# Mutations in a nanobody designed against Thiomonas excisionase (Xis)

Target sequence, Xis from Thiomonas: MTQTPTQTPPAQTLLTVKTVQQWTQLSRTTIYRLTVSGHLHPVRIGRALRFRRDEIAALMQNGVTTIADNLAP

Starting nanobody, numbered sequentially along the chain: QVQLQESGGGLVQPGGSLRLSCTASESGYRTLLTGWYRQISGKERELVARIDSATGSTDYSDSVKGRFTITRDNTKNTVYLQMNSLKRGDTAVYYCNAYVTNPEELLEIWGQGTQVTVSS

Structure prediction before any mutation:
């Protein structure tokens, strides 16, 4: 049975916080602060937060350390 | 699994006080940020107060500044919201919200809500 897609699911790889830490070298504390400050926009899978690969890659290109250093205490 | 246990709601007269508490039920997780949101009937859920467990930094909505105080108890995993000088406009369901973590996961969790009613 052939079906015409009427709605494309998001074509994005979702990363765990562990993978984000491995890529960015940031602590989980810093990652949650980026989330609550609006610099990251994770997807909620149930209660778990997952991170879009393209958003993390963009953060890394734009200077993760500079953005993290500018977070409020 | 991690759950939030909320308590302290109820009926109070204008000008009165209540203290809400929120406790994470599972010890495998470290709490990073805990707070309350409220939902006034017919409106969207809004931030009331939150506290960062690492820095102690607090954030309050303008509507509650000076009247509500959020604190973390010496016993771990419990956060309190002291609500003083309550007004009828504070009537709402109050939901505890927390960001919690272990080595593998970062979770956002919500409590089931507790009713606060300010009525004479």
């Amino acid at each position: 049975m052939t079906q015409t897609p009427t709605q494309t699911p998001p074509a994005q790889t979702l990363l765990t916080v562990k993978t984000v830490q491995q890529w960015t070298q940031l602590s989980r504390t810093t990652i949650y602060r980026l989330t609550v400050s609006g610099h990251l926009h994770p997807v909620r899978i149930g209660r778990a937060l997952r991170f879009r690969r393209d958003e993390i890659a963009a953060l890394m290109q734009n200077g993760v350390t500079t953005i993290a250093d500018n977070l409020a205490p | 699994q991690v759950q939030l246990q909320e308590s302290g709601g109820g009926l109070v007269q204008p000008g009165g006080s209540l203290r809400l508490s929120c406790t994470a039920s599972e010890s495998g997780y470290r709490t990073l940020l805990t707070g309350w949101y409220r939902q006034i009937s017919g409106k969207e859920r809004e931030l009331v107060a939150r506290i960062d467990s690492a820095t102690g930094s607090t954030d309050y909505s303008d509507s509650v500044k000076g009247r509500f105080t959020i604190t973390r108890d010496n016993t771990k995993n419990t956060v309190y919201l002291q609500m003083n000088s309550l007004k009828r406009g504070d009537t709402a369901v109050y939901y505890c919200n927390a960001y919690v973590t272990n080595p593998e996961e970062l979770l956002e969790i919500w409590g089931q809500g507790t009713q606060v009613t300010v009525s004479s």

All structures and outcomes were computed rather than measured, so every statement about binding is a prediction drawn from a modelled interface.

## R30→N and L107→Q

The first design replaced the nanobody's R30, in CDR1 near the like-charged target R28, and L107, in CDR3 against target R47 and A48. Predicted affinity was lower, and the starting sequence remained the baseline. The variant could not be placed reliably on Xis. Losing leucine's nonpolar packing may have outweighed any relief of repulsion, but the two mutations were not separated.

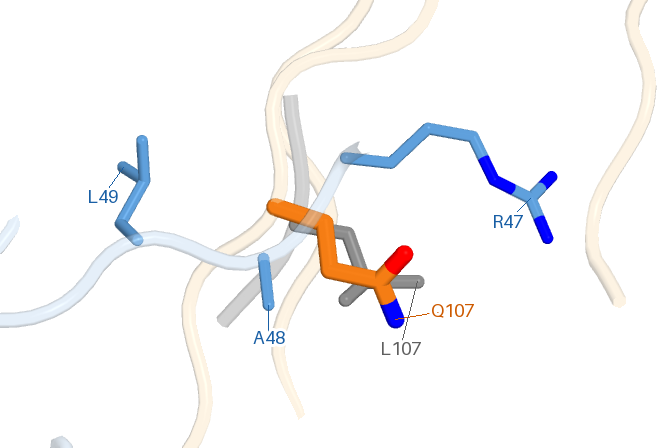
L107→Q laid onto the baseline pose near target R47, A48 and L49, with the old side chain gray, the new one orange and target residues blue. Throughout, dashed lines are the polar contacts of just the one model drawn; the description keeps to bonds found in a majority of the models.

## A54→K

Lysine replaced A54, a CDR2 residue that only grazed target R33. This design ranked higher and became the baseline. The lysine made equally marginal contact with R33, so the contacts did not explain the gain.

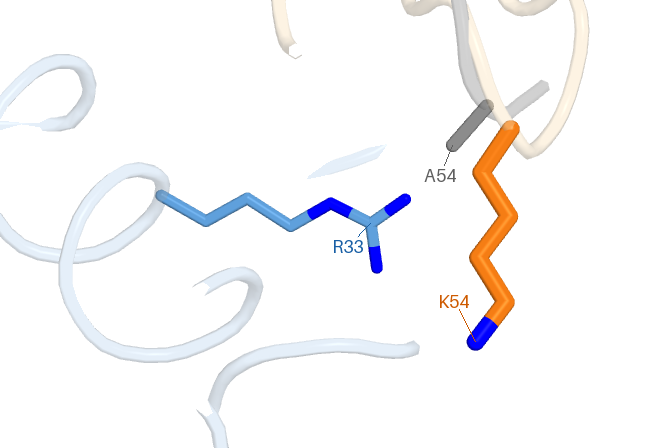
A54→K beside target R33.

## L106→H

In CDR3, L106 lay against target V17, Y32 and L49 and shared a backbone hydrogen bond with L49. Histidine here lowered predicted affinity and was dropped. No dependable binding pose emerged. The polar imidazole was probably a poor match for this largely hydrophobic patch.

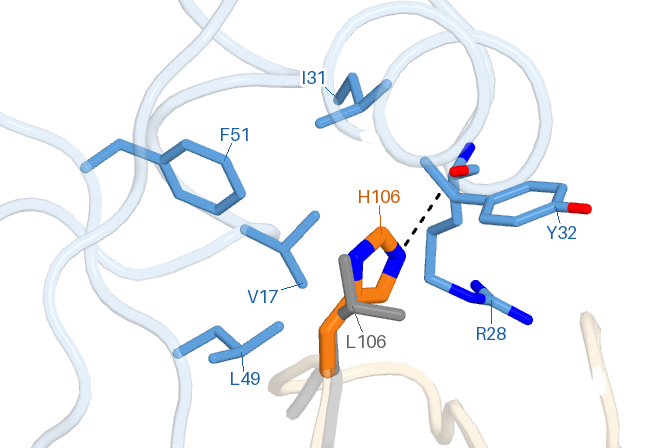
L106→H among target V17, I31, Y32, L49 and F51.

## L32→Y and L106→V

Valine was next placed at position 106, together with tyrosine at CDR1 L32, which had touched target Y32 and made a backbone hydrogen bond to it. The pair ranked lower, and both leucines stayed. The binding arrangement was again uncertain. The shorter valine may have underfilled the hydrophobic patch, although the tyrosine could also have been responsible.

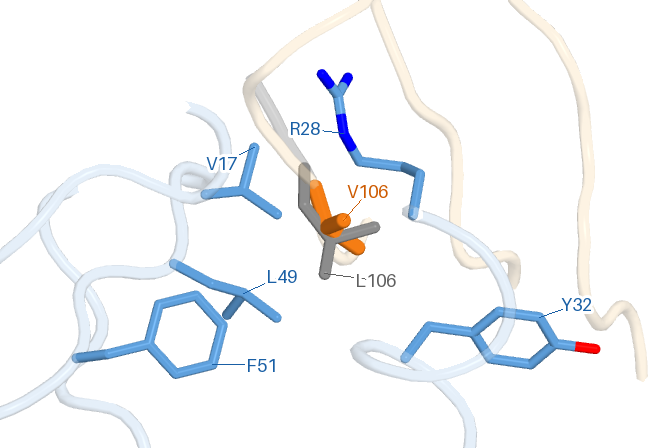
L106→V superimposed on the baseline pose, near target V17, Y32 and L49.

## D52→E

D52 in CDR2, which formed a hydrogen bond with target Y32 and a salt bridge with target R33, was lengthened to glutamate. Predicted affinity was higher, and the mutation was carried forward. E52 kept both interactions and also packed against Y32, suggesting that the extra methylene supplied useful nonpolar contact.

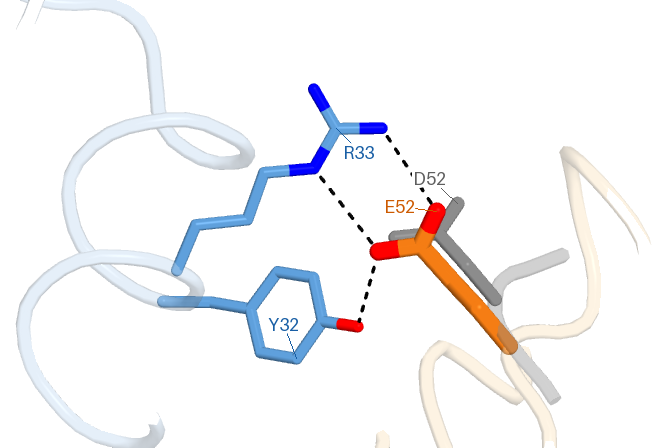
D52→E with target Y32 and R33.

## L33→G and E104→D

This design removed the side chain of CDR1 L33, which rested on target Y32 and V36, and shortened CDR3 E104, the salt-bridge partner of target K18. It ranked far higher, and both mutations entered the baseline. D104 preserved the bridge, G33 scarcely reached Y32, and the nanobody's R50 now met V36. Removing the leucine may have let the surfaces settle together, though this design alone could not apportion the credit.

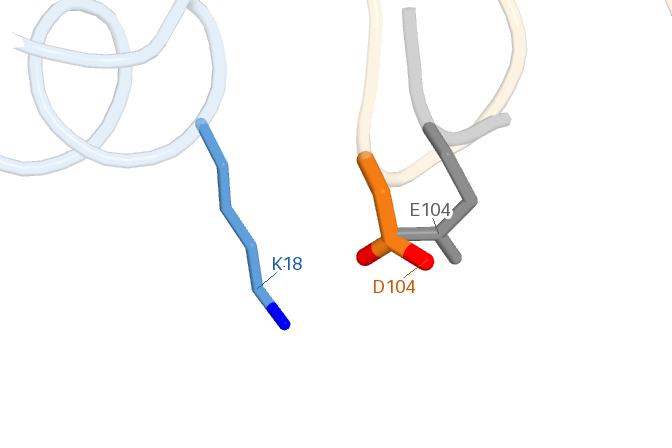
E104→D opposite target K18.

## L32→F

The nanobody's L32, now against target R28 and Y32, was changed to phenylalanine. Predicted affinity was essentially unchanged, so leucine was retained. The ring kept both contacts and added target T29, apparently fitting without offering any net advantage.

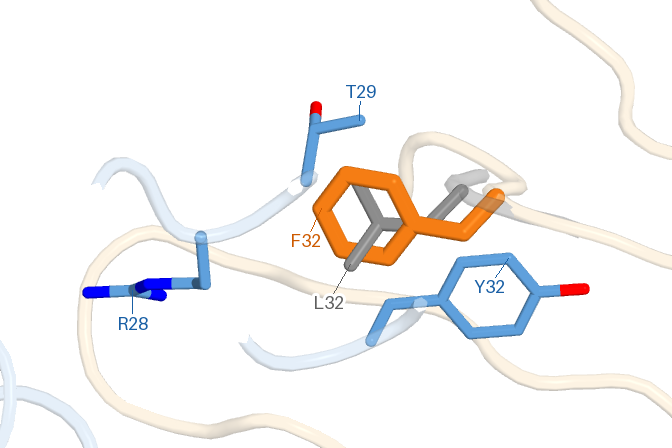
L32→F near target R28, T29 and Y32.

## G33→T

Threonine replaced the nanobody's G33, which only brushed target Y32. Predicted affinity was much lower, and glycine stayed. T33 packed against Y32, while the neighbouring L32 lost contact with target R28. Like the original leucine, threonine may have propped CDR1 away from a more favorable position.

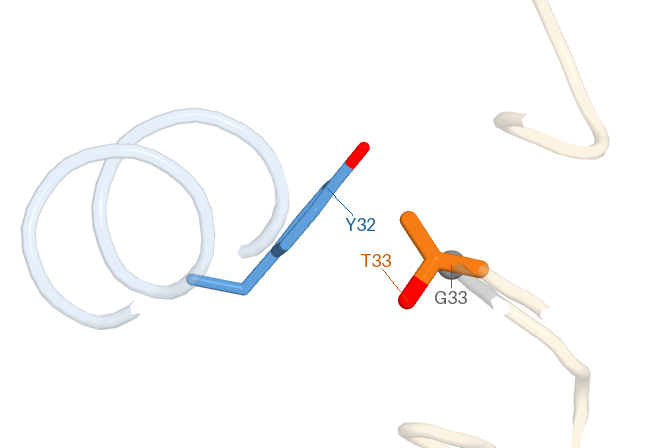
G33→T beside target Y32.

## Y99→F

Y99 in CDR3 contacted target Y32, T35, V36 and L49 and hydrogen-bonded to target R44. Phenylalanine ranked about equally and was not adopted. It lost the hydrogen bond but preserved the packing, implying that the ring mattered more than the hydroxyl.

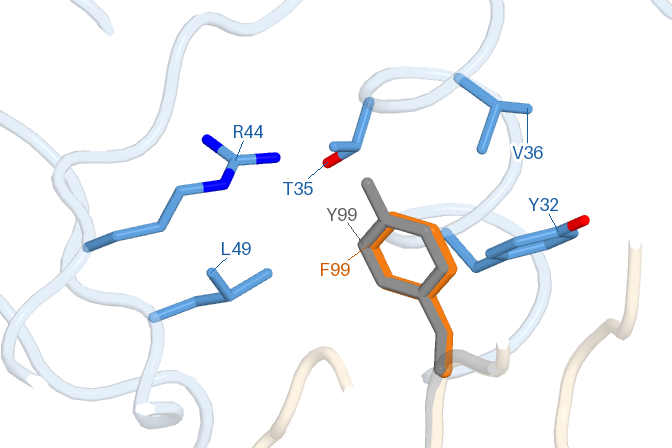
Y99→F among target Y32, T35, V36, R44 and L49.

## D104→E

The nanobody's D104, paired with target K18, was returned to glutamate. The ranking hardly moved, and the baseline kept aspartate. E104 maintained the salt bridge and added packing against K18. Since either acid served, the earlier large gain was most likely due to L33→G.

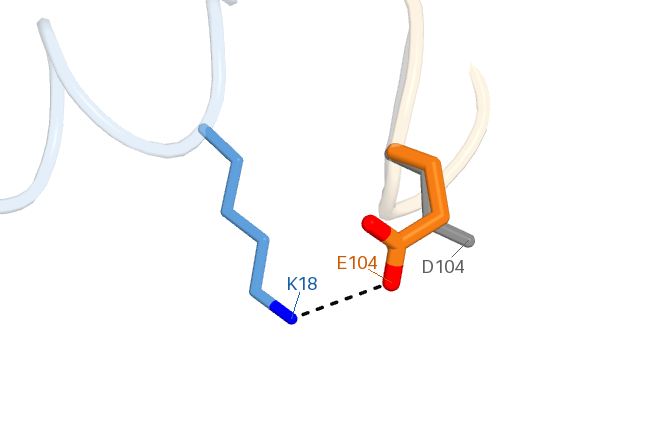
D104→E opposite target K18.

## R50→L

Leucine replaced the nanobody's R50, a CDR2 residue leaning on target V36. With predicted affinity about the same, arginine remained. L50 also touched V36, so this contact probably relied on arginine's aliphatic stem rather than its charge.

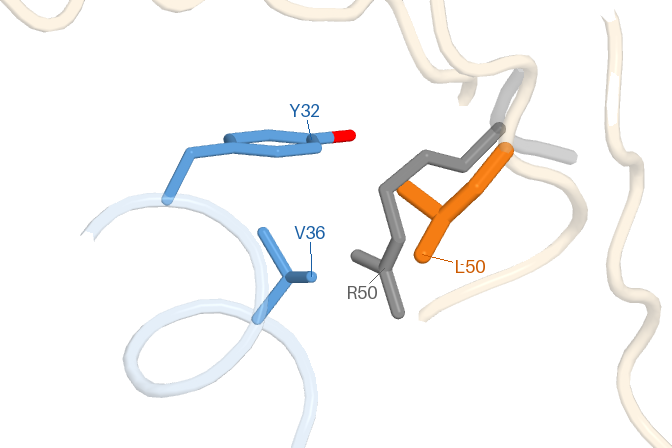
R50→L near target Y32 and V36.

## L106→Y

Tyrosine was introduced at the nanobody's L106, which contacted target V17 and L49 and paired with the L49 backbone. The design ranked level with the baseline and was not kept. Y106 retained these interactions, reached target I31 and F51, and hydrogen-bonded to target T35. Elsewhere, nanobody K54 and E108 gained contact with target T29 and L49, respectively, while Y99 lost its bond to target R44. The patch evidently had room for a large, mostly hydrophobic ring, with gains and losses perhaps cancelling.

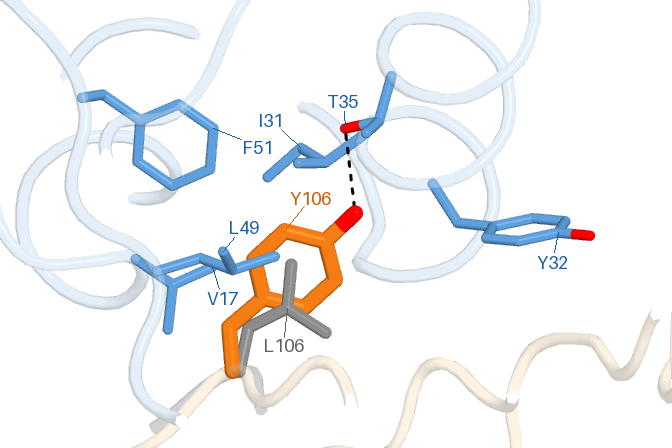
L106→Y among target V17, I31, T35, L49 and F51.

## R50→Y and T101→K

Two nanobody residues changed together: R50, against target V36, and CDR3 T101, which touched and hydrogen-bonded to target R28. The combination ranked far lower and was discarded. No reliable pose was obtained. Lysine near the positive R28 could have caused repulsion, but crowding by the tyrosine could not be excluded.

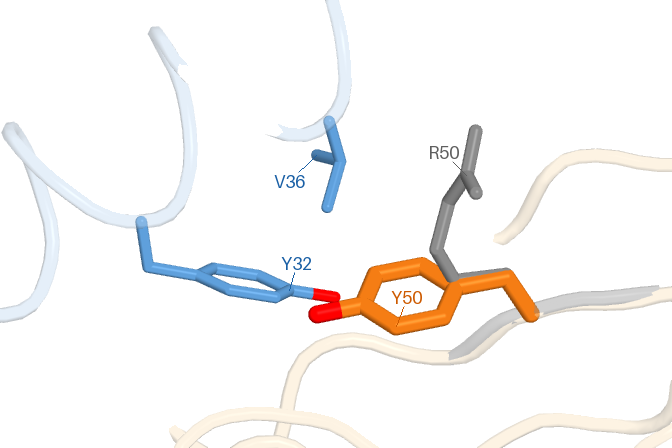
R50→Y overlaid on the baseline pose, near target Y32 and V36.

## G33→L and E105→D

Leucine returned in place of the nanobody's G33, at the edge of target Y32, while aspartate replaced CDR3 E105, which formed a salt bridge with target R50. Predicted affinity fell sharply, and neither mutation was kept. D105 preserved its bridge, and L33 again rested on target Y32 and V36. Nanobody E52 and L106 regained interactions with Y32, but Y99 lost its own; nanobody L32 and R50 also parted from target R28 and V36, respectively. Although E105→D was not tested alone, this rearrangement supported the inference that bulk at position 33 changed how the nanobody sat.

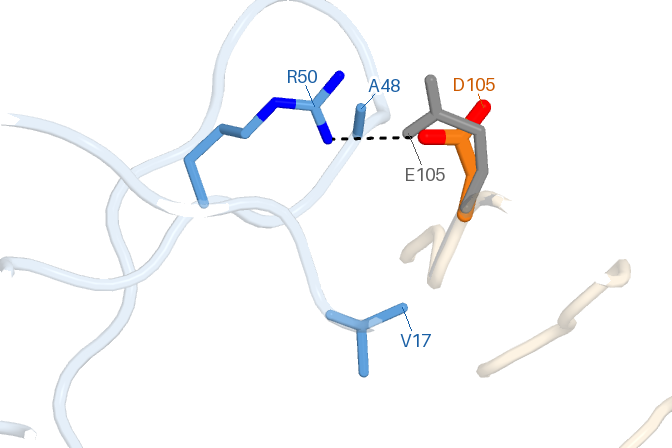
E105→D with target V17, A48 and R50.

## P103→L

P103 in CDR3, whose backbone hydrogen-bonded to target R28, became leucine. This made no appreciable difference to predicted affinity, and proline stayed. The bond persisted, probably because a main-chain interaction depended little on which of these side chains was attached.

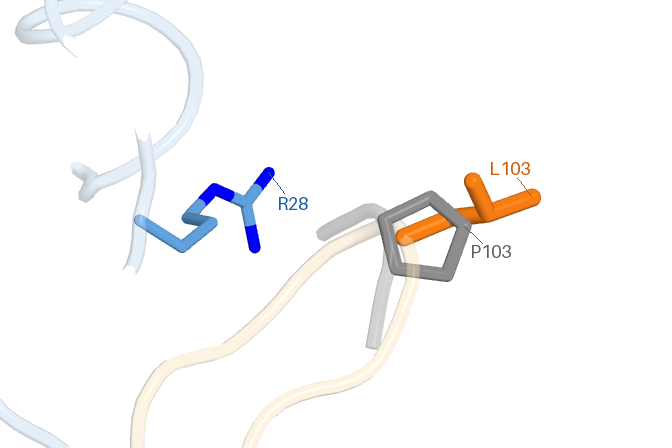
P103→L beside target R28.

## L32→Y

Tyrosine was now tested alone at the nanobody's L32, which lay against target R28 and Y32. The design ranked lower and was set aside. Like phenylalanine, tyrosine kept those contacts and added target T29, but nanobody Y99 lost its bond to target R44. Because phenylalanine was tolerated and that bond had seemed dispensable, the likelier cost was accommodating the polar hydroxyl.

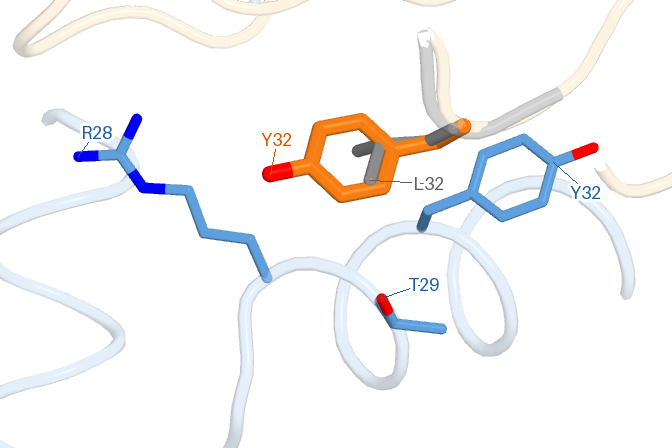
L32→Y near target R28, T29 and Y32.

## Y99→W

Tryptophan replaced the nanobody's Y99, which spanned target Y32, T35, V36 and L49 and bonded to target R44. Lower predicted affinity left the baseline unchanged. W99 lost the V36 contact and the hydrogen bond, although nanobody L106 and E108 gained contact with target F51 and L49, respectively. The larger indole presumably fitted this surface less well than a six-membered ring.

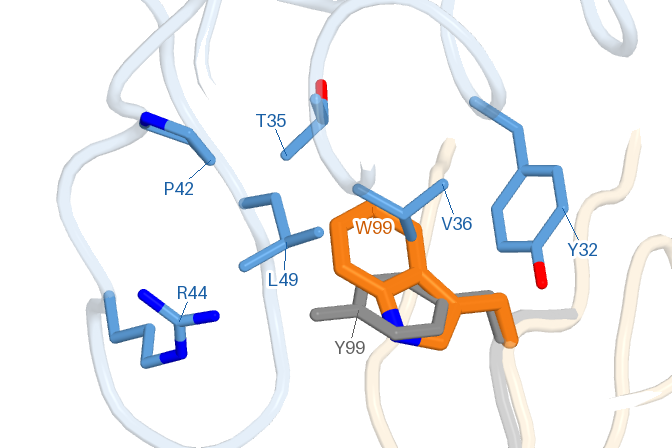
Y99→W among target Y32, T35, V36, R44 and L49.

## E52→V

The nanobody's E52, by now both packed against and salt-bridged to target R33, was changed to valine. The two designs ranked similarly, and glutamate was retained. V52 kept the packing without the bridge, and nanobody L106 gained contact with target F51. Together with D52→E, this suggested that nonpolar contact here could matter as much as charge.

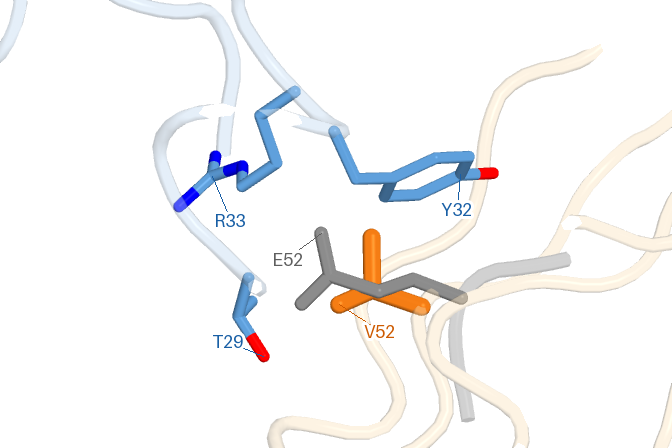
E52→V near target T29, Y32 and R33.

## The best design and what the predictions favor

The best design carried L33→G, D52→E, A54→K and E104→D. It ranked far higher than the starting nanobody, and its interface was modelled with confidence.

Final sequence: QVQLQESGGGLVQPGGSLRLSCTASESGYRTLGTGWYRQISGKERELVARIESKTGSTDYSDSVKGRFTITRDNTKNTVYLQMNSLKRGDTAVYYCNAYVTNPDELLEIWGQGTQVTVSS

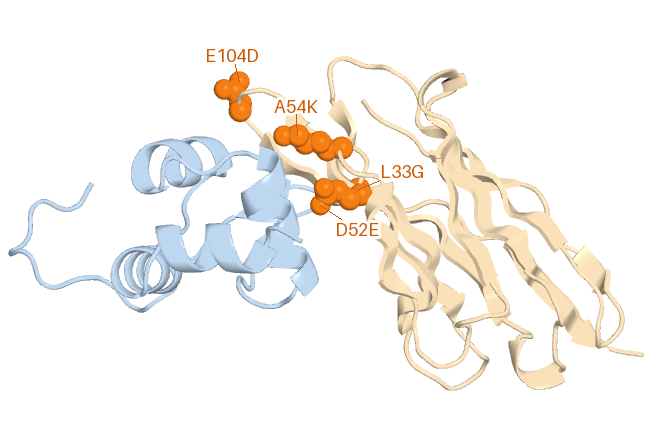
The final complex, with Xis pale blue, the nanobody pale orange and side chains that differ from the start as orange spheres.

CDR3 carried most of the modelled interface. Y99 and L106 covered the hydrophobic surface around target V17, V36 and L49, while L107 and I109 lay against target R47. Residues 101 to 103 hydrogen-bonded to target R28, and backbone bonds tied L106 to target L49, and E108 and framework V2 to target R47. The acids D104, E105 and E108 met target K18, R50 and R44, respectively.

The predictions favor preserving this acidic, hydrophobic loop, with tyrosine or phenylalanine at 99, leucine or tyrosine at 106, and either acid at 104. Outside it, they most strongly favor glycine at 33, along with leucine or phenylalanine at 32, arginine or leucine at 50, glutamate or valine at 52, and lysine at 54. They disfavor leucine or threonine at 33, tyrosine at 32, tryptophan at 99 and histidine at 106, as well as the pairs R30→N with L107→Q and R50→Y with T101→K. Overall, they favor side chains that let the loops settle around target Y32 over those that merely add contacts.